# Supplementary Note: Stepwise mutations in a minibinder against an RNA polymerase sigma-70 factor (ECF subfamily) from *Chitinophaga terrae*

Target sequence: MDQLLLGVKNNEEPAFEQVYKLKREKVLAFFYKKTRSVDDAADLMQSVFFRFWKYRHTIDVYATIDQHLFQLAKHVYIDYLRTSKRHANEPIEAHEFPADENNYDYLERESVLYHLKSEAPLNQRIFLLNKLHGYSYQQIAHLLSMPVKSIDNYINKTLKRLRKKLN

Starting binder sequence: SYWLEDLEEMYERVKSGDKNIDLEEVRFVAKSSQFGVDEKERLANKPEMSKKELKSFKKKLKKQKKMVETLLKVLQ

Computed backbone of the complex, before any changes:
């Protein structure tokens, strides 16, 4: 269990500040390498930490800080490419963003997060690990010591219930 | 960018006197944006930008600092 992640999840601002201090240069370097613009890289890095805090209640404390931050970095960079004319035509490498099953639109909708709270705790955890934090079914199965088939079943059942509620 | 849109939106709501404003949300946006401002100030001292890039960077940064300062004053 990561103590800094636990602190952030529990609304402790000093824990968030520590994560920022530990990781800001690594996240900045990631975006500078991709954009070659200090201004854009700084803005993209800040968007990652802004989302990290905003969605802190969804943190899995048994995952890593880097997993949470760099999944957010992937989201932020995709949004940058889609909204920036200077970078709109750059190809997105499939191995950098490997899973279309990680549908980012689900987690930018407040009603999805609201209705997810009515699910059993395990269902919420599995759904967030996959749909918010970008873990593959295999990674979740390993993390939770569960069969991959069970992860697939939990996710599909949760999706079905959420779709009924989001009409 | 996500954080810049939220900073600008919150700034405009504060300036317009929006009565539905949540001070905890204002605090979140102000503090989070201050981290970004501080990082940009650090980067402005590095020689990696051209003169043209640095001028544009500083102009944007000044505007962002004013927005953050305005939000922080609401919290006092």

Every structure and every binding outcome below is computed, and none has been tested by experiment.

## Step 1: L4H

L4H, in the binder's first helix, is predicted to bind worse than the starting design, which remains the baseline. Leu4 rests against the target's Asp43. His4 has no reliably modelled position, so that contact can no longer be counted on. A plausible reason is that the more polar histidine ring gives up the nonpolar contact leucine makes here.

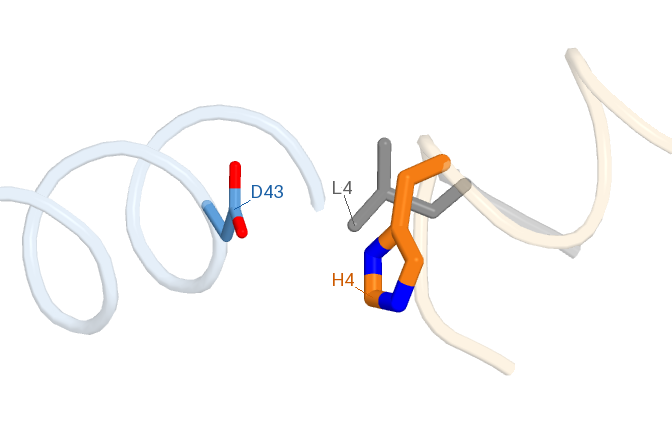
Close-up of L4H beside target residue Asp43, with the old side chain in gray, the new one in orange and the target in blue. Only one of the repeated predictions is pictured each time, with dashes for its possible hydrogen bonds; a bond that most other predictions lack is treated as absent in the text.

## Step 2: S32V

S32V, in the middle of the binder's second helix, is predicted to bind better and becomes the baseline. Ser32 touches the target's Phe50, and its backbone hydrogen-bonds to Gln46. Val32 keeps both interactions and adds contact with Phe16, although the backbone hydrogen bond from the neighboring Gly36 to Gln46 disappears. The likely gain is a nonpolar side chain in place of a polar one between two target phenylalanines.

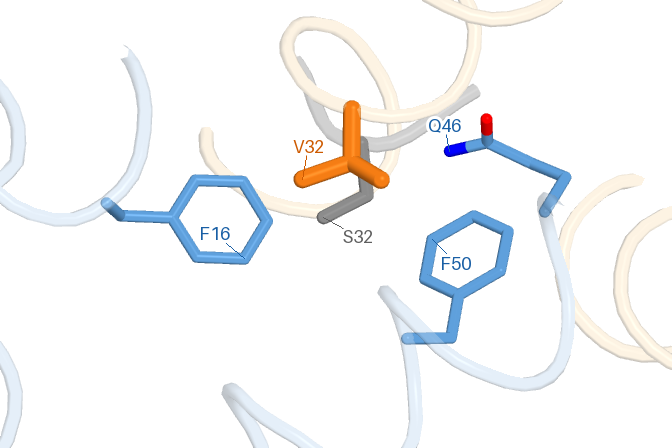
Close-up of S32V with target residues Phe16, Gln46 and Phe50.

## Step 3: K31L/R42N/F57Y

K31L/R42N/F57Y is predicted to bind about as well as the baseline, which stays in place. Lys31, on helix 2, forms salt bridges with the target's Glu13 and Glu17; Leu31 instead lies against Glu13 and Trp53. Arg42, also on helix 2, sits near the like-charged Arg24, and Asn42 makes no lasting contact. On helix 3, Phe57 touches Asp39, whereas Tyr57 does not settle against the target. The binder's pose also shifts, so gains and losses may cancel, but the individual effects cannot be separated.

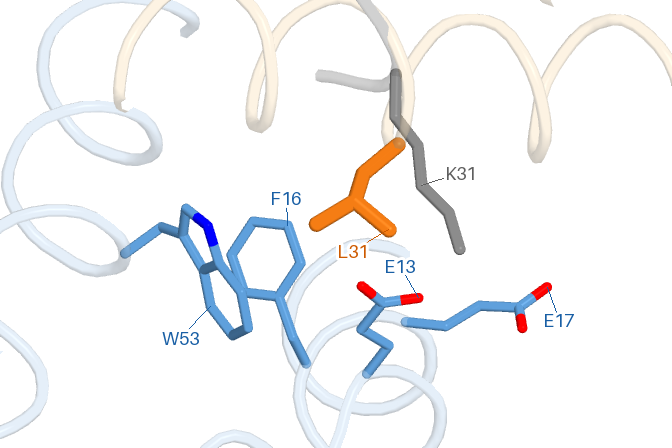
Close-up of K31L with target residues Glu13, Phe16, Glu17 and Trp53.

## Step 4: G36Y

G36Y, on helix 2, is predicted to bind far worse, and the baseline is unchanged. Gly36 makes only slight contact with the target's Tyr20 and Gln46. Tyr36 gains more: contact with Ala42, Asp43 and Gln46, plus a hydrogen bond to Asp43. Meanwhile, binder Phe35 loses Phe16 and binder Glu39 loses Met45. The probable problem is size, with the large ring disturbing neighboring contacts that glycine leaves intact.

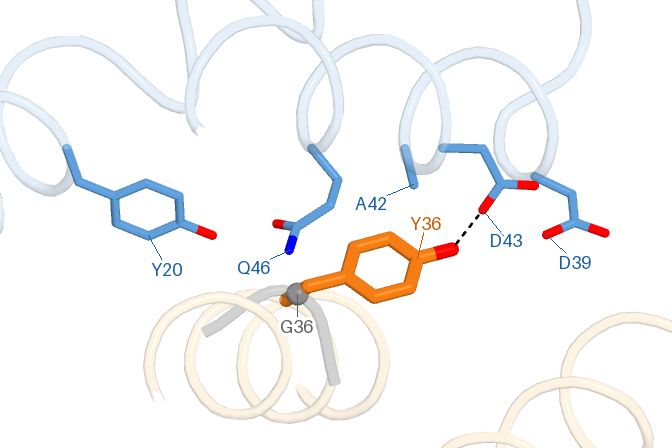
Close-up of G36Y with target residues Tyr20, Asp39, Ala42, Asp43 and Gln46.

## Step 5: F28W/S33Q/E39A

F28W/S33Q/E39A, all on helix 2, is predicted to bind far worse than the baseline, which is retained. Phe28 contacts the target's Phe50 and Trp53; Trp28 keeps Trp53 but exchanges Phe50 for Glu13. Ser33 lies at the edge of Gln46 and Phe50, and Gln33 forms a hydrogen bond to Gln46. Glu39 has a salt bridge with Arg24 and contact with Met45, while the small Ala39 has only faint contact with Tyr20 and Met45. Losing the charge pair may contribute, but the three effects are not isolated.

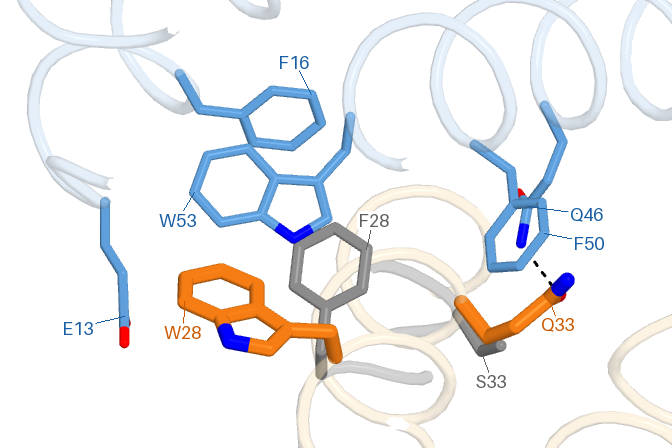
Close-up of F28W and S33Q with target residues Glu13, Phe16, Gln46, Phe50 and Trp53.

## Step 6: E39Y/A44L

E39Y/A44L, toward the end of helix 2, is predicted to bind better and becomes the baseline. Tyr39 gives up Glu39's salt bridge with the target's Arg24 but lies across Arg24, Glu25, Leu28 and Met45. Neither Ala44 nor Leu44 has a lasting target contact. Elsewhere, binder Trp3 loses Ser47 and Phe50. Tyrosine's broad aromatic surface probably suits this mixed patch, though A44L could also contribute in a way the contacts do not show.

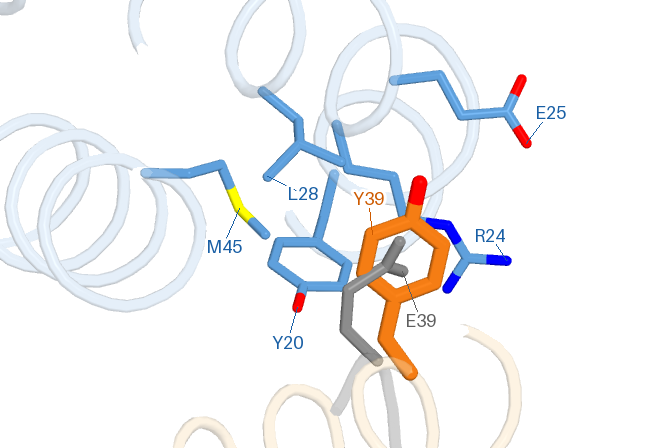
Close-up of E39Y with target residues Tyr20, Arg24, Glu25, Leu28 and Met45.

## Step 7: E48H

E48H, in the loop between helices 2 and 3, is predicted to bind about the same, so the baseline stands. Glu48 touches the target's Tyr32, and His48 makes no lasting contact. The small change suggests that the Tyr32 contact contributes little to predicted binding.

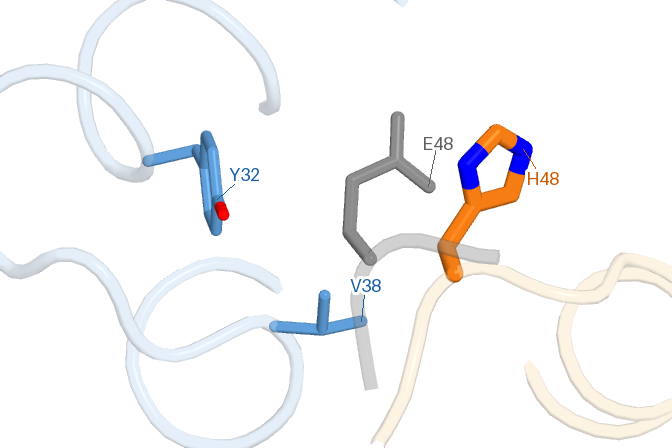
Close-up of E48H with target residues Tyr32 and Val38.

## Step 8: W3F

W3F, at the start of helix 1, is predicted to bind better and becomes the baseline. In the current baseline, Trp3 only grazes the target's Ser47 and Asp79. Phe3 settles against Asp40, Asp43, Leu44 and Tyr80, and binder Tyr2 gains contact with Thr83. The smaller aromatic ring may simply fit this site more easily than tryptophan.

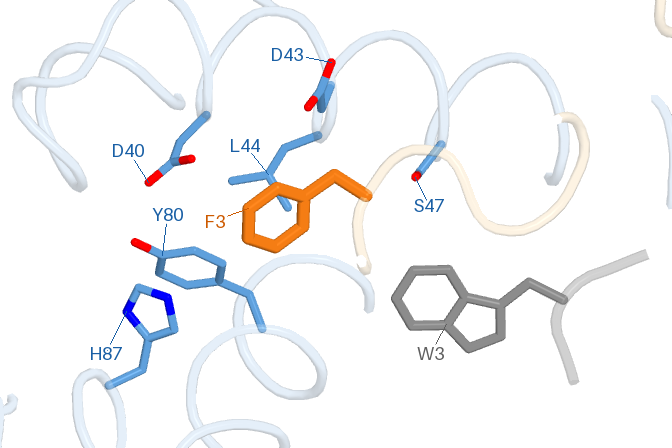
Close-up of W3F, with the old binder laid onto the new pose, showing target residues Asp40, Asp43, Leu44, Ser47, Tyr80 and His87.

## Step 9: F57I

F57I, on helix 3, is predicted to bind worse, leaving the baseline as it is. Phe57 touches the target's Val38 and Asp39; Ile57 keeps only Asp39. Binder Tyr39 and Ser56 gain hydrogen bonds to Glu25 and Asp39, respectively, but Tyr2, Leu4 and Leu43 each lose a contact. The missing Val38 contact may matter, yet Tyr57 also loses its target contact in Step 3 without a clear penalty, so the cause remains open.

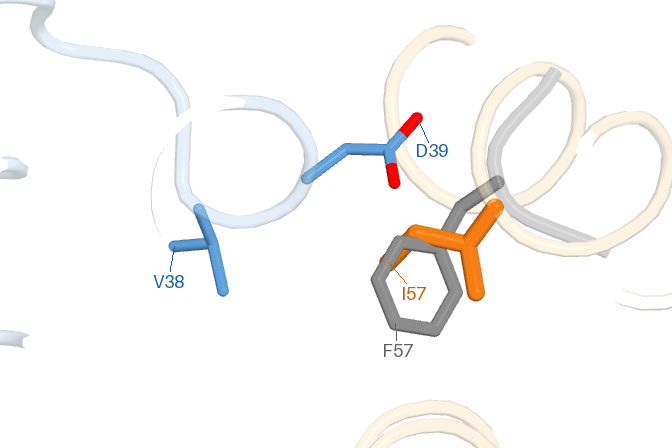
Close-up of F57I with target residues Val38 and Asp39.

## Step 10: L4F/R27V

L4F/R27V is predicted to bind worse than the baseline, which is kept. On helix 1, Leu4 contacts the target's Asp43, while Phe4 only brushes Ser47. On helix 2, Arg27 has a salt bridge with Glu13, and Val27 makes no lasting contact. Lys31 and Phe35 gain contacts with Glu13 and Phe16, but Phe3 loses Asp43 and Phe28 loses both Glu13 and Phe16. Valine cannot replace arginine's positive charge, a likely cost, although L4F may share the blame.

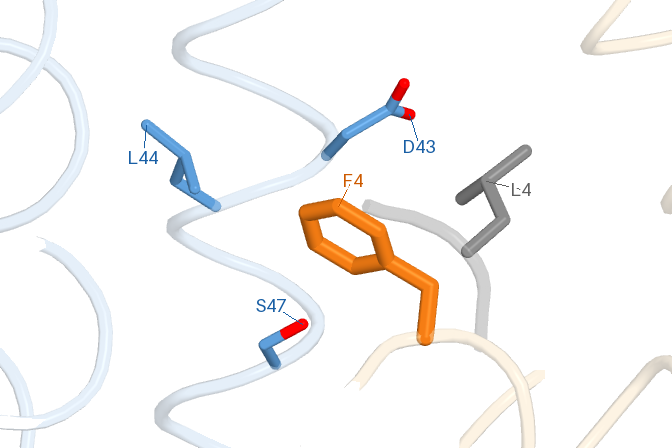
Close-up of L4F with target residues Asp43, Leu44 and Ser47.

## Step 11: S33L/E48Q/K60N

S33L/E48Q/K60N is predicted to bind worse, and the baseline does not change. Ser33 and Leu33, on helix 2, both make only marginal contact with the target. In the loop, Glu48 grazes Val38 and Gln48 has no lasting contact. On helix 3, Lys60 forms salt bridges with Asp39 and Asp43; Asn60 replaces them with hydrogen bonds. Losing a positive charge beside two acidic residues is a reasonable explanation, but the combination does not prove it.

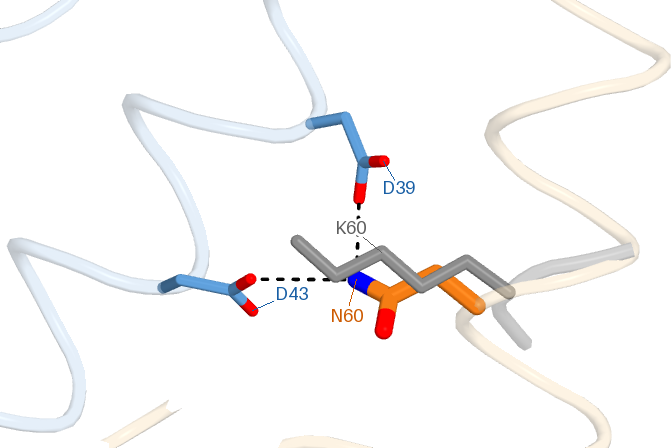
Close-up of K60N with target residues Asp39 and Asp43.

## Step 12: F28M/K31L/F35L

F28M/K31L/F35L, all on helix 2, is predicted to bind better and becomes the baseline. Phe28 contacts the target's Glu13, Phe16, Phe50 and Trp53, whereas Met28 lies against Trp53 and Lys54. Lys31 trades its salt bridges with Glu13 and Glu17 for Leu31's contacts with Glu13, Phe16, Glu17 and Trp53. Leu35 retains Phe35's contacts with Glu17 and Tyr20, adds Phe16, and has a backbone hydrogen bond to Tyr20. Flexible or branched nonpolar side chains may fit better together along this aromatic surface, but no single mutation can claim the gain.

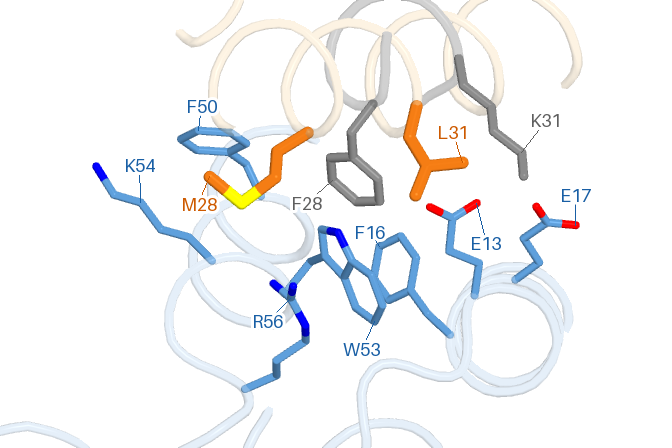
Close-up of F28M and K31L with target residues Glu13, Phe16, Glu17, Phe50, Trp53, Lys54 and Arg56.

## Step 13: Y39V/K40Y

Y39V/K40Y, on helix 2, is predicted to bind worse, so the baseline holds. Tyr39 covers the target's Arg24, Glu25, Leu28 and Met45; Val39 reaches only Tyr20 and Met45. Lys40 skims Ala42, and Tyr40 makes fuller contact there. New salt bridges from binder Asp38 to Arg24 and Arg42 to Glu25 do not offset the overall loss. Valine's smaller surface is a likely contributor, with the effect of K40Y unresolved.

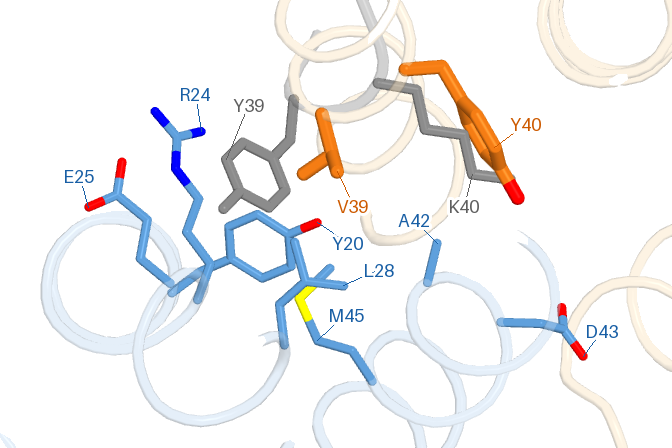
Close-up of Y39V and K40Y with target residues Tyr20, Arg24, Glu25, Leu28, Ala42, Asp43 and Met45.

## Step 14: R27N/G36S/Q64E

R27N/G36S/Q64E is predicted to bind worse than the baseline, which stays. On helix 2, Arg27 is only loosely near the target's Glu13, while Asn27 hydrogen-bonds to it. Ser36 makes firmer contact with Gln46 than Gly36 does. On helix 3, Gln64 lies at the margin of Gln46, and Glu64 has no lasting contact. Val32's backbone hydrogen bond to Gln46 is lost. Added bulk at position 36 may be responsible for that loss, but the grouped mutations leave this uncertain.

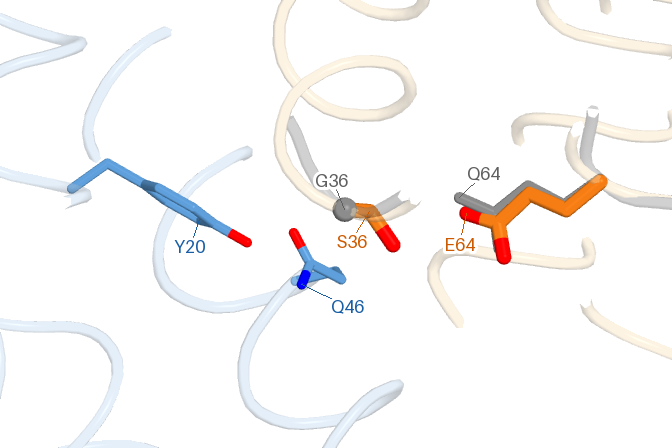
Close-up of G36S and Q64E with target residues Tyr20 and Gln46.

## Step 15: K46R

K46R, in the loop after helix 2, is predicted to bind about the same, and the baseline is retained. Lys46 comes only marginally near the target's Glu25, whereas Arg46 forms a salt bridge with it. Binder Tyr39 also gains a hydrogen bond to Glu25. Both residues carry a positive charge, which may be why the exchange changes so little.

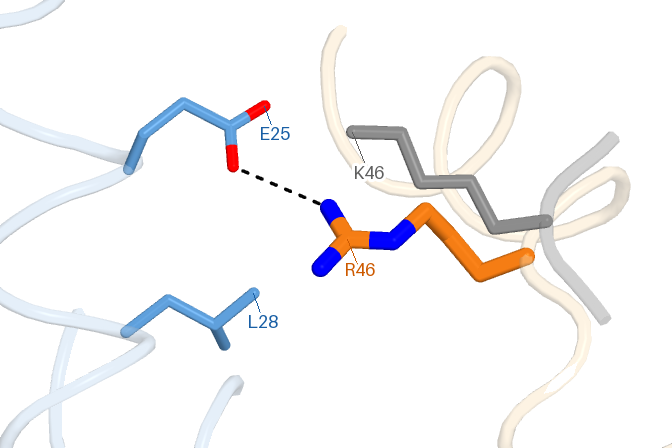
Close-up of K46R with target residues Glu25 and Leu28.

## Step 16: Y2H/E25R/V32D

Y2H/E25R/V32D is predicted to bind far worse, and the baseline remains. Tyr2, in the loop before helix 1, contacts the target's Asp43 and Tyr80. On helix 2, Glu25 has a salt bridge with Lys54, and Val32 lies against Phe16 and Phe50. None of the three replacements has a dependable modelled position. Arg25 would set positive charge against Lys54, and Asp32 would put negative charge beside phenylalanines; both are likely costs, though their shares are unknown.

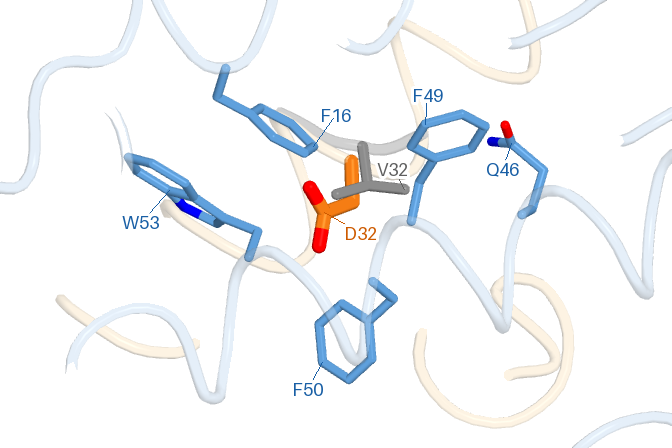
Close-up of V32D, laid onto the earlier design's pose, with target residues Phe16, Gln46, Phe49, Phe50 and Trp53.

## Step 17: Y39I/R42M

Y39I/R42M, on helix 2, is predicted to bind far worse, so the baseline is not replaced. Tyr39 contacts the target's Arg24, Glu25, Leu28 and Met45, but Ile39 keeps only Arg24 and Met45. Arg42 sits near the like-charged Arg24; Met42 removes that charge yet barely reaches the same residue. Leu31 also loses Trp53, and Val32 loses its backbone hydrogen bond to Gln46. The loss of tyrosine's aromatic surface is a probable factor, without excluding R42M.

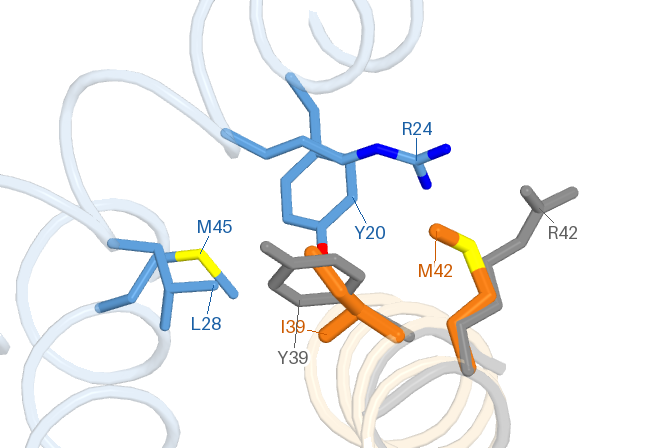
Close-up of Y39I and R42M, with the old binder laid onto the new pose, showing target residues Tyr20, Arg24, Leu28 and Met45.

## Final design

The best design is the baseline from Step 12. It carries W3F, F28M, K31L, S32V, F35L, E39Y and A44L, and is predicted to bind far better than the starting design.

Final binder sequence: SYFLEDLEEMYERVKSGDKNIDLEEVRMVALVSQLGVDYKERLLNKPEMSKKELKSFKKKLKKQKKMVETLLKVLQ

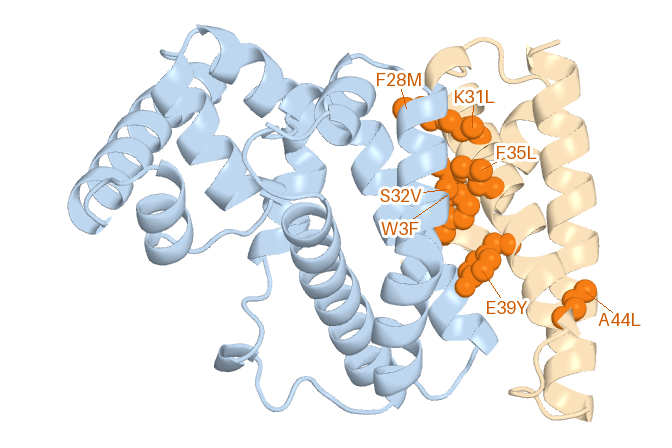
The whole final complex, with the target in pale blue, the binder in pale orange and the side chains that differ from the start shown as orange spheres.

## What this target wants from a binder

The predictions favor a nonpolar stripe along helix 2 of the binder. Valine at position 32 has the clearest support, meeting Phe16 and Phe50. Met28, Leu31 and Leu35 extend this surface toward Trp53 and Tyr20, but their benefit is established only as a group. At position 39, tyrosine is favored over the alanine, valine and isoleucine tried in combinations, probably because it covers more of the patch around Arg24 and Leu28.

On helix 1, phenylalanine is favored over tryptophan at position 3. Leucine at position 4 is the safer choice: histidine is predicted to be worse alone, and phenylalanine is worse alongside R27V.

Charge should complement the target. Glu24 and Glu25 pair with Arg56 and Lys54, while Lys60 pairs with Asp39. Reversing the charge at position 25 or neutralizing it at position 60 appears only in losing combinations, so caution is warranted rather than certainty.

Glycine is best kept at position 36, where tyrosine alone is strongly disfavored and serine fares worse in a combination. Phenylalanine at position 57 is preferred to isoleucine. The loop positions 46 and 48 look more tolerant, since K46R and E48H change little. Above all, an added contact or hydrogen bond is not a reliable sign of improvement if it disturbs the surrounding interface.